Antibody variants against a halobacterial output domain

The surface covered by the binder, an antibody Fv, consisted of several β-strands, an adjoining loop and a short acidic helix of the Halobacterial output domain-containing protein. All structures, and all judgements of whether binding rose, fell or held, were computed rather than measured.

Target sequence: MPIQTYRLEVRETDASGIDADVYDAEDMIVASTQVAYEDYGLEAPASRDGSPSAVAEFSTDVTTIDLQFERDDAGFVFRVFGDREEVATVRADDVEWEVD

Starting design: VH: QVQLVQSGAEVKKPGASVKVSCKASGYTFTNDFIHWVRQAPGQGLEWMGRINPEYGATKYAPRLQDRVTMTRDTSTSTVYMELSSLRSEDTAVYYCARQDIRTPDYFAVWGQGTTVTVSS VL: DVVMTQSPLSLPVTLGQPASISCKSSQSSGDPRAFLYLNWFQQRPGQSPRRLIYKLSNRASGVPDRFSGSGSGTDFTLKISRVEAEDVGVYYCMQGSRSSNTFGQGTRLEIK

Backbone model:
């Protein structure tokens, strides 16, 4: 497989949760996961300037892209694996994202 | 080895409530959901809802939300599903199933099932 | 609410022959991610369900390579390349979402 460039985008959705998507070079979603704040007893501010987001770009020649997340005491961590090796990570920190 | 072990069979009368337990072993209640799925005799699988055991937050199927309650006891690694105002059509096998949200795939581990019979 | 419709509901198959099960989602619009949450489960007689396929086409650990999943949009397929005696049971598709999870009605696979 030739090396391809991918993009992990992690963004808040309507102050209710987080969508995390991996896009290929043609802007097709190849992996995705979602978080609902209510599943963790969390809330975001009712109003603010723009929704928070974070992006990581990576390049790989793997056949399998997998996206996972974990919740810890400080936020959500989103990790991308290419053939079982971590190739990207993005953190949505509670303090930085104004979630409590 | 991750396992889910459920409480034993129950026989109930219409109008009563039933509370089924699901004890987890082989992991700590973090980064997961426990789901409940039921199956009436000769019928298919019906999703009832889920609980995040670490945080206690729940989501219920709309059809059942007025009668189902899911709770947990983190000290015993156990979740509970309670169904109230029982009807004969609630006769089913009730399963708990784990979703490990670190690997966003569904229901790799199922409990053995708990038969609930509702009869007059 | 999403409805998942399986066909056929009953599938008699001769040993060693292929089998194919269809699953269709009522939700045809909106979420380009929906196909990534498609799963298949097998329930053998008297047993709890077990996972066969997750995220559309990934075989779960211990699942033989004669099982494969595919699909796009709202149309999904489980294939068994050569049916064996231990494949008798009911097969369910399921589509997960942030708000709920929906099973198909099940397809009963039987040996002729």

Residues were numbered sequentially along each chain, not by an antibody scheme, and those marked heavy or light belonged to the binder. Each mutant was built on and compared with the baseline, the best design up to that point.

Heavy N52S was predicted to leave the binder about as good as the baseline. In CDR-H2, heavy Asn52 had hydrogen-bonded to the backbone of target Asp39, which the shorter serine scarcely reached. That bond seemed to contribute little, and the asparagine was kept.

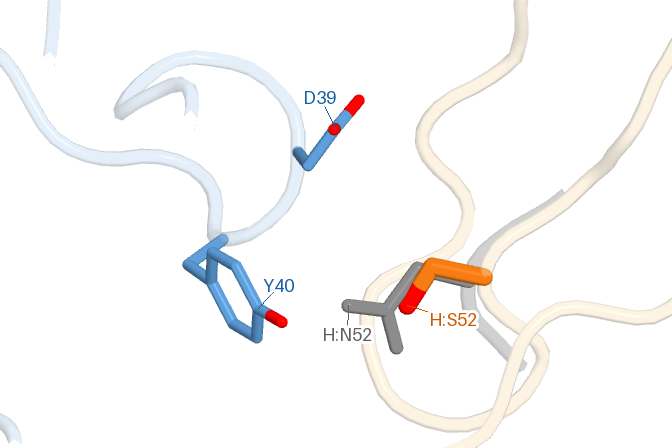
Heavy N52S is shown beside target Asp39 and Tyr40, with the old side chain gray, the new one orange and target residues blue. Dashes in these pictures mark polar contacts in a single prediction; the description keeps to bonds found in a majority of the models.

With heavy R50L, predicted binding went down. Heavy Arg50 of CDR-H2 had formed a salt bridge with target Asp39, and the mutant could not be placed reliably. Leucine offered the acidic helix no positive charge, a likely reason for the loss.

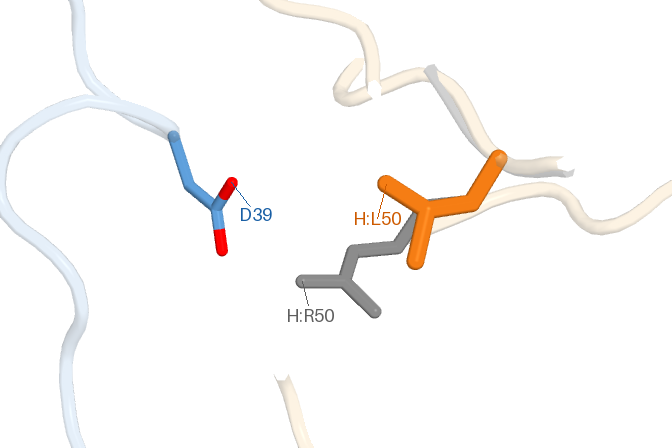
Heavy R50L is shown with target Asp39.

According to the structural model, heavy F33K left binding essentially unaffected. Heavy Phe33 of CDR-H1 had rested against target Asp39; lysine preserved this contact and added a salt bridge. With heavy Arg50 already paired to that carboxylate, another charge may have added little, and the substitution was not kept.

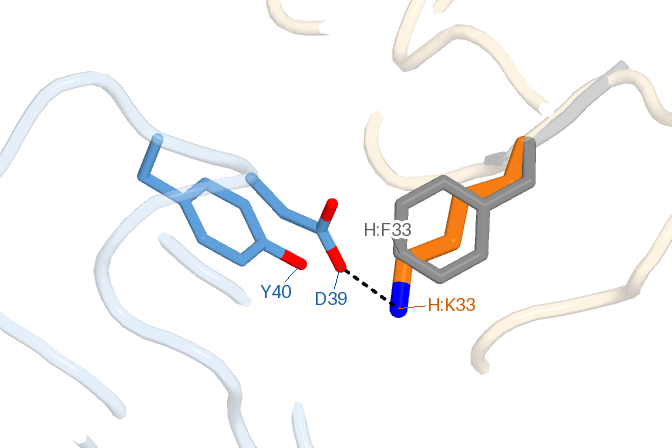
Heavy F33K appears beside target Asp39 and Tyr40.

With heavy Y55R and light F35V introduced, computed affinity fell sharply. Heavy Tyr55 of CDR-H2 had lain against target Tyr40 and Arg71, whereas light Phe35 of CDR-L1 had only grazed target Ile29. No dependable complex emerged. Losing the tyrosine seemed the likelier cause, although the pair did not separate the effects.

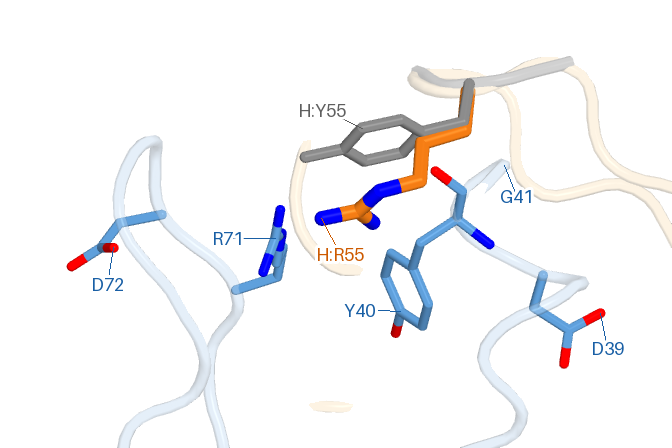
Heavy Y55R, laid onto the earlier design's pose, is shown near target Asp39, Tyr40 and Arg71.

Against the baseline, heavy N31F with light R33H was predicted to make a far poorer binder. Heavy Asn31 of CDR-H1 had made marginal contact with target Glu70 and Arg71. Light Arg33 of CDR-L1, though near the like charge of target Arg11, had touched target Ser32 and formed a salt bridge with target Asp21. The mutant's placement was uncertain. A shorter, mostly neutral histidine would probably forfeit the bridge, but the bulky phenylalanine could also have contributed.

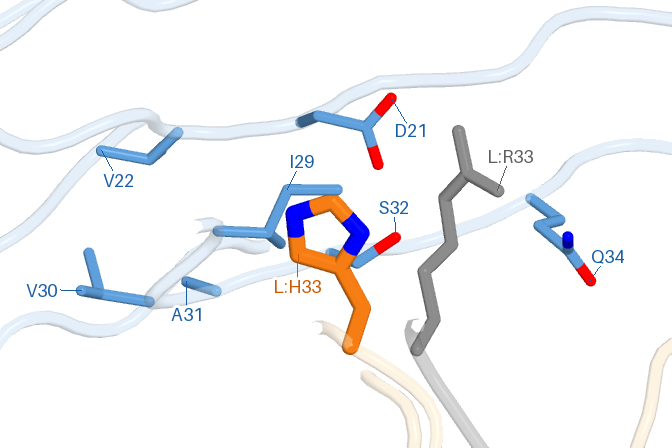
Light R33H, superimposed on the earlier design's pose, is shown near target Asp21, Ile29 and Ser32.

Modelled binding went down steeply with heavy Y55K. Lysine removed the ring that had met target Tyr40 and Arg71, and no reliable pose was found. Either lost aromatic packing or repulsion from that arginine could have been responsible.

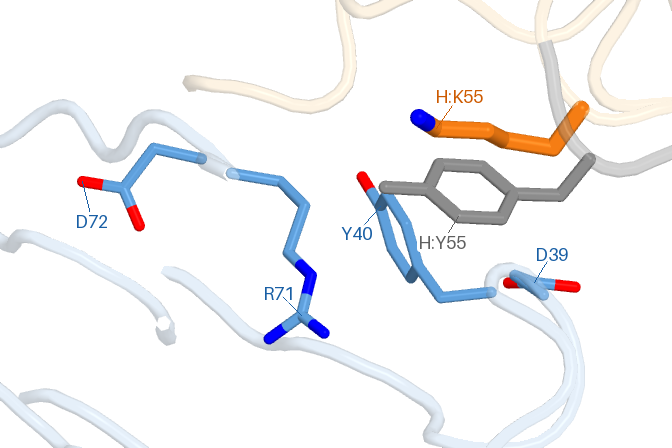
Heavy Y55K is shown with target Asp39, Tyr40, Arg71 and Asp72.

In the model, heavy Y55D greatly decreased binding. Aspartate might in principle have paired with target Arg71, yet the complex was again poorly defined. Since both charges fared badly, the position appeared to depend on the tyrosine's broad aromatic face.

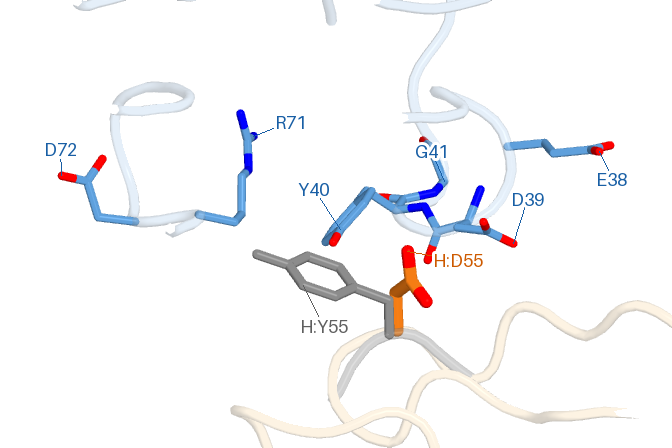
Heavy Y55D, laid onto the earlier design's pose, appears near target Tyr40, Arg71 and Asp72.

With heavy N31D introduced, predicted affinity rose, and this mutant became the baseline. The asparagine had brushed target Glu70 and Arg71, while the aspartate held no steady contact. The gains lay elsewhere: heavy Arg102 formed a backbone-to-backbone hydrogen bond with target Phe69, heavy Pro104 met target Thr33, and light Arg98 met target Val35. The effect seemed indirect, and local contacts did not explain it.

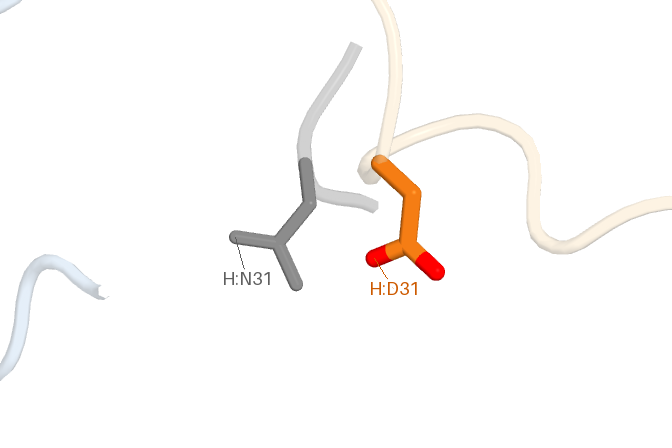
Heavy N31D is shown with the old binder laid onto the new pose and no target residue near enough to draw.

Light F35K was predicted to yield a far better binder than the baseline and was carried forward. Like the phenylalanine, the lysine only skirted the target loop, now at Met28 as well as Ile29. Heavy Arg102 gained a hydrogen bond to target Gln68, light Leu36 replaced light Pro32 against target Ile29, and light Arg33 no longer lay near target Arg11, although heavy Tyr55 lost contact with target Arg71. A positive charge at the rim may have suited this acidic target and let the interface settle differently.

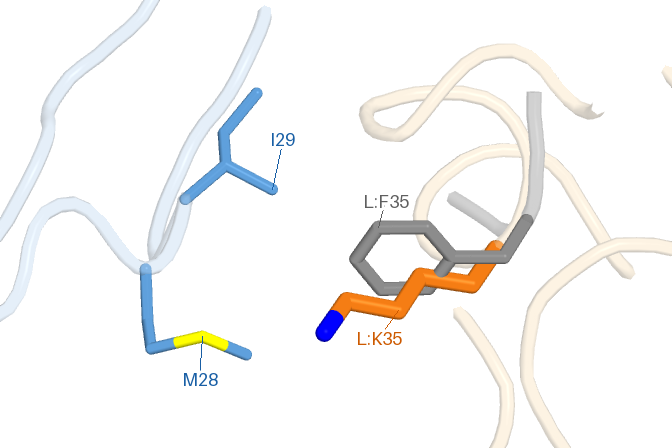
Light F35K is shown beside target Met28 and Ile29.

With heavy I101P and P104S together, computed binding went up, and both entered the baseline. In CDR-H3, heavy Ile101 had leaned on target Phe69, where proline made only glancing contact. Heavy Pro104 had rested on target Ser32 and Thr33; serine instead hydrogen-bonded to Thr33 and the backbone of target Gln34. Heavy Phe33 also reached target Tyr40, and heavy Thr103 replaced heavy Arg102 against target Gln68. A small polar residue plausibly suited the strand, but neither substitution was tested alone.

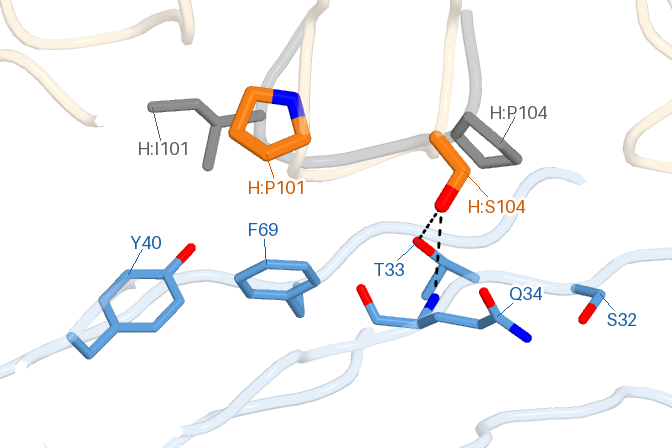
Heavy I101P and P104S are shown with target Ser32, Thr33, Gln34, Tyr40 and Phe69.

The model indicated that light R33K left binding much as it was. The arginine by now formed salt bridges with target Asp19 and Asp21, and lysine maintained them while touching target Ile29. Charge seemed to matter more than shape here, and the arginine stayed.

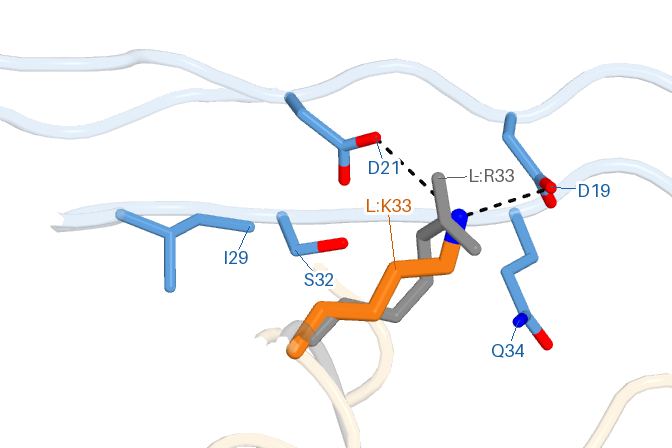
Light R33K appears near target Asp19, Asp21 and Ile29.

Once heavy N52R and light R98A were introduced, predicted affinity fell greatly. Light Arg98 of CDR-L3 had formed a salt bridge with target Asp19, hydrogen-bonded to target Ile18, Gln34 and Val35, and lain across target Gly17 and Ala36. Alanine barely reached Gln34. Heavy Arg52 traded the asparagine's hydrogen bond for packing against target Asp39 and Tyr40, while nearby heavy residues lost some packing on the helix. Removing the light arginine probably dominated, though that substitution was not isolated.

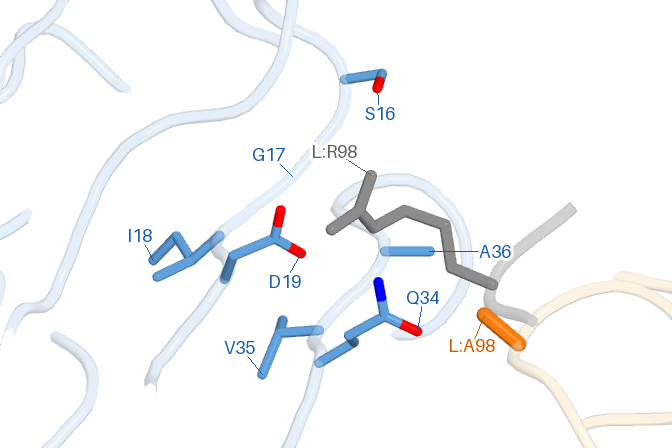
Light R98A is shown among target residues including Gly17, Asp19, Gln34 and Ala36.

Light L36E with light S97Q was predicted to leave the binder level with the baseline, and neither was kept. In CDR-L1, light Leu36 had contacted target Ile29 and Ala31, whereas glutamate met Ile29 and target Ser32. Light position 97, in CDR-L3, remained at the fringe of target Gln34. Light Lys35 gained a hydrogen bond to the target backbone, perhaps offsetting bonds lost by light Tyr37 and Arg98.

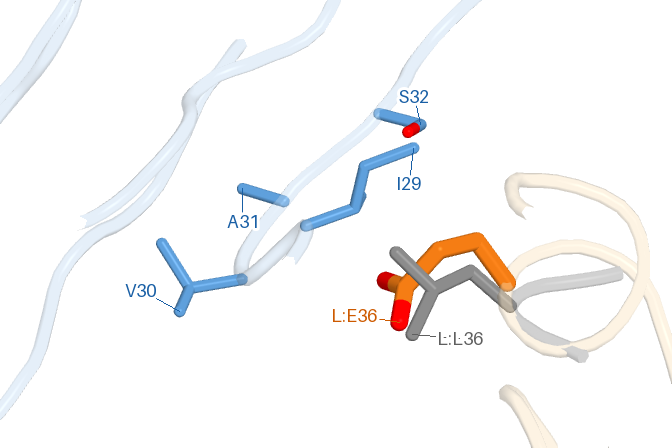
Light L36E is shown along target Ile29, Val30, Ala31 and Ser32.

Expected binding went down with light Y37N. Light Tyr37 of CDR-L1 had covered target Ser32 and Gln34 and hydrogen-bonded to Ser32 and the backbone of target Thr33. Asparagine hardly touched Gln34, and heavy Ser104 lost its bond to that residue's backbone. Polarity without the ring's reach appeared insufficient.

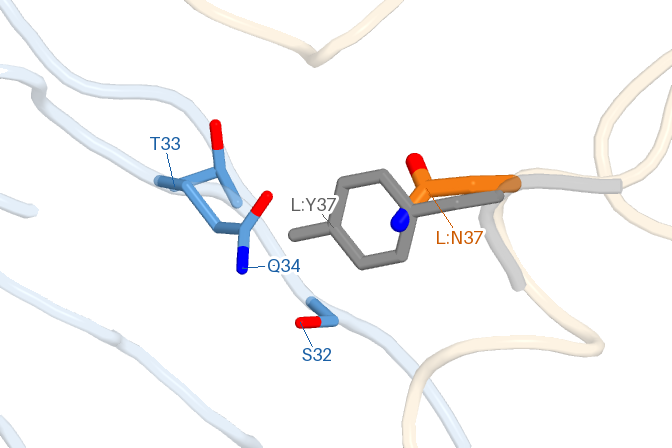
Light Y37N is shown with target Ser32, Thr33 and Gln34.

According to the model, light L36W had little effect on binding, and the leucine was retained. Where leucine had met target Ile29 and Ala31, tryptophan spread over target Ile29, Val30 and Ser32 and hydrogen-bonded to the Ile29 backbone. Light Arg33, however, lost its salt bridge with target Asp19, which may have cancelled the gain.

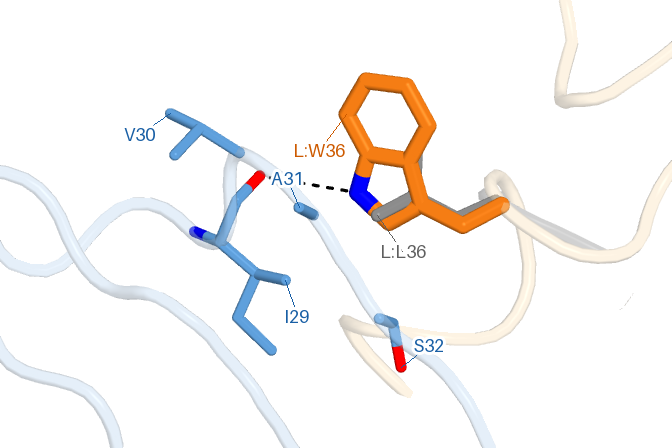
Light L36W appears beside target Ile29, Val30, Ala31 and Ser32.

The best design overall carried heavy N31D, I101P and P104S with light F35K. It was predicted to bind far better than the starting design, through a confidently modelled interface.

Final design: VH: QVQLVQSGAEVKKPGASVKVSCKASGYTFTDDFIHWVRQAPGQGLEWMGRINPEYGATKYAPRLQDRVTMTRDTSTSTVYMELSSLRSEDTAVYYCARQDPRTSDYFAVWGQGTTVTVSS VL: DVVMTQSPLSLPVTLGQPASISCKSSQSSGDPRAKLYLNWFQQRPGQSPRRLIYKLSNRASGVPDRFSGSGSGTDFTLKISRVEAEDVGVYYCMQGSRSSNTFGQGTRLEIK

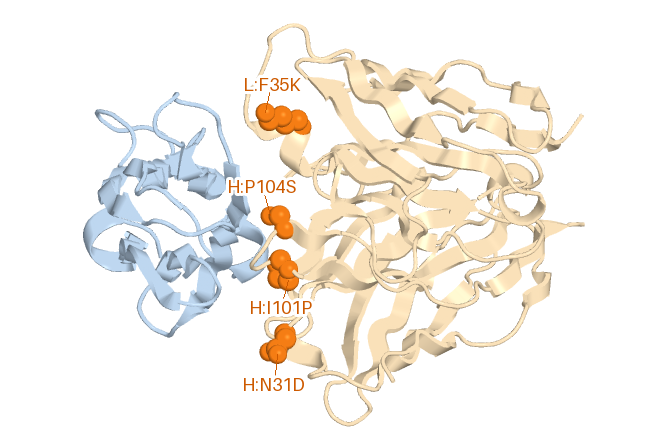
The final complex is shown with the target pale blue, the binder pale orange and side chains differing from the start as orange spheres.

Taken together, the predictions favored positive side chains facing the target's carboxylates: heavy Arg50 at target Asp39, arginine or lysine at light 33 by target Asp19 and Asp21, and probably light Arg98 across the strands. They favored tyrosine at heavy 55, against target Tyr40, and at light 37, along target Ser32 to Gln34. Around this core they preferred lysine at light 35, aspartate at heavy 31, and proline at heavy 101 combined with a hydrogen-bonding serine at heavy 104. Light 36 tolerated varied side chains, but extra contacts there or at heavy 33 brought no predicted benefit. The changes to avoid were removing the interface's positive charges, placing either charge at heavy 55, and shortening light Tyr37.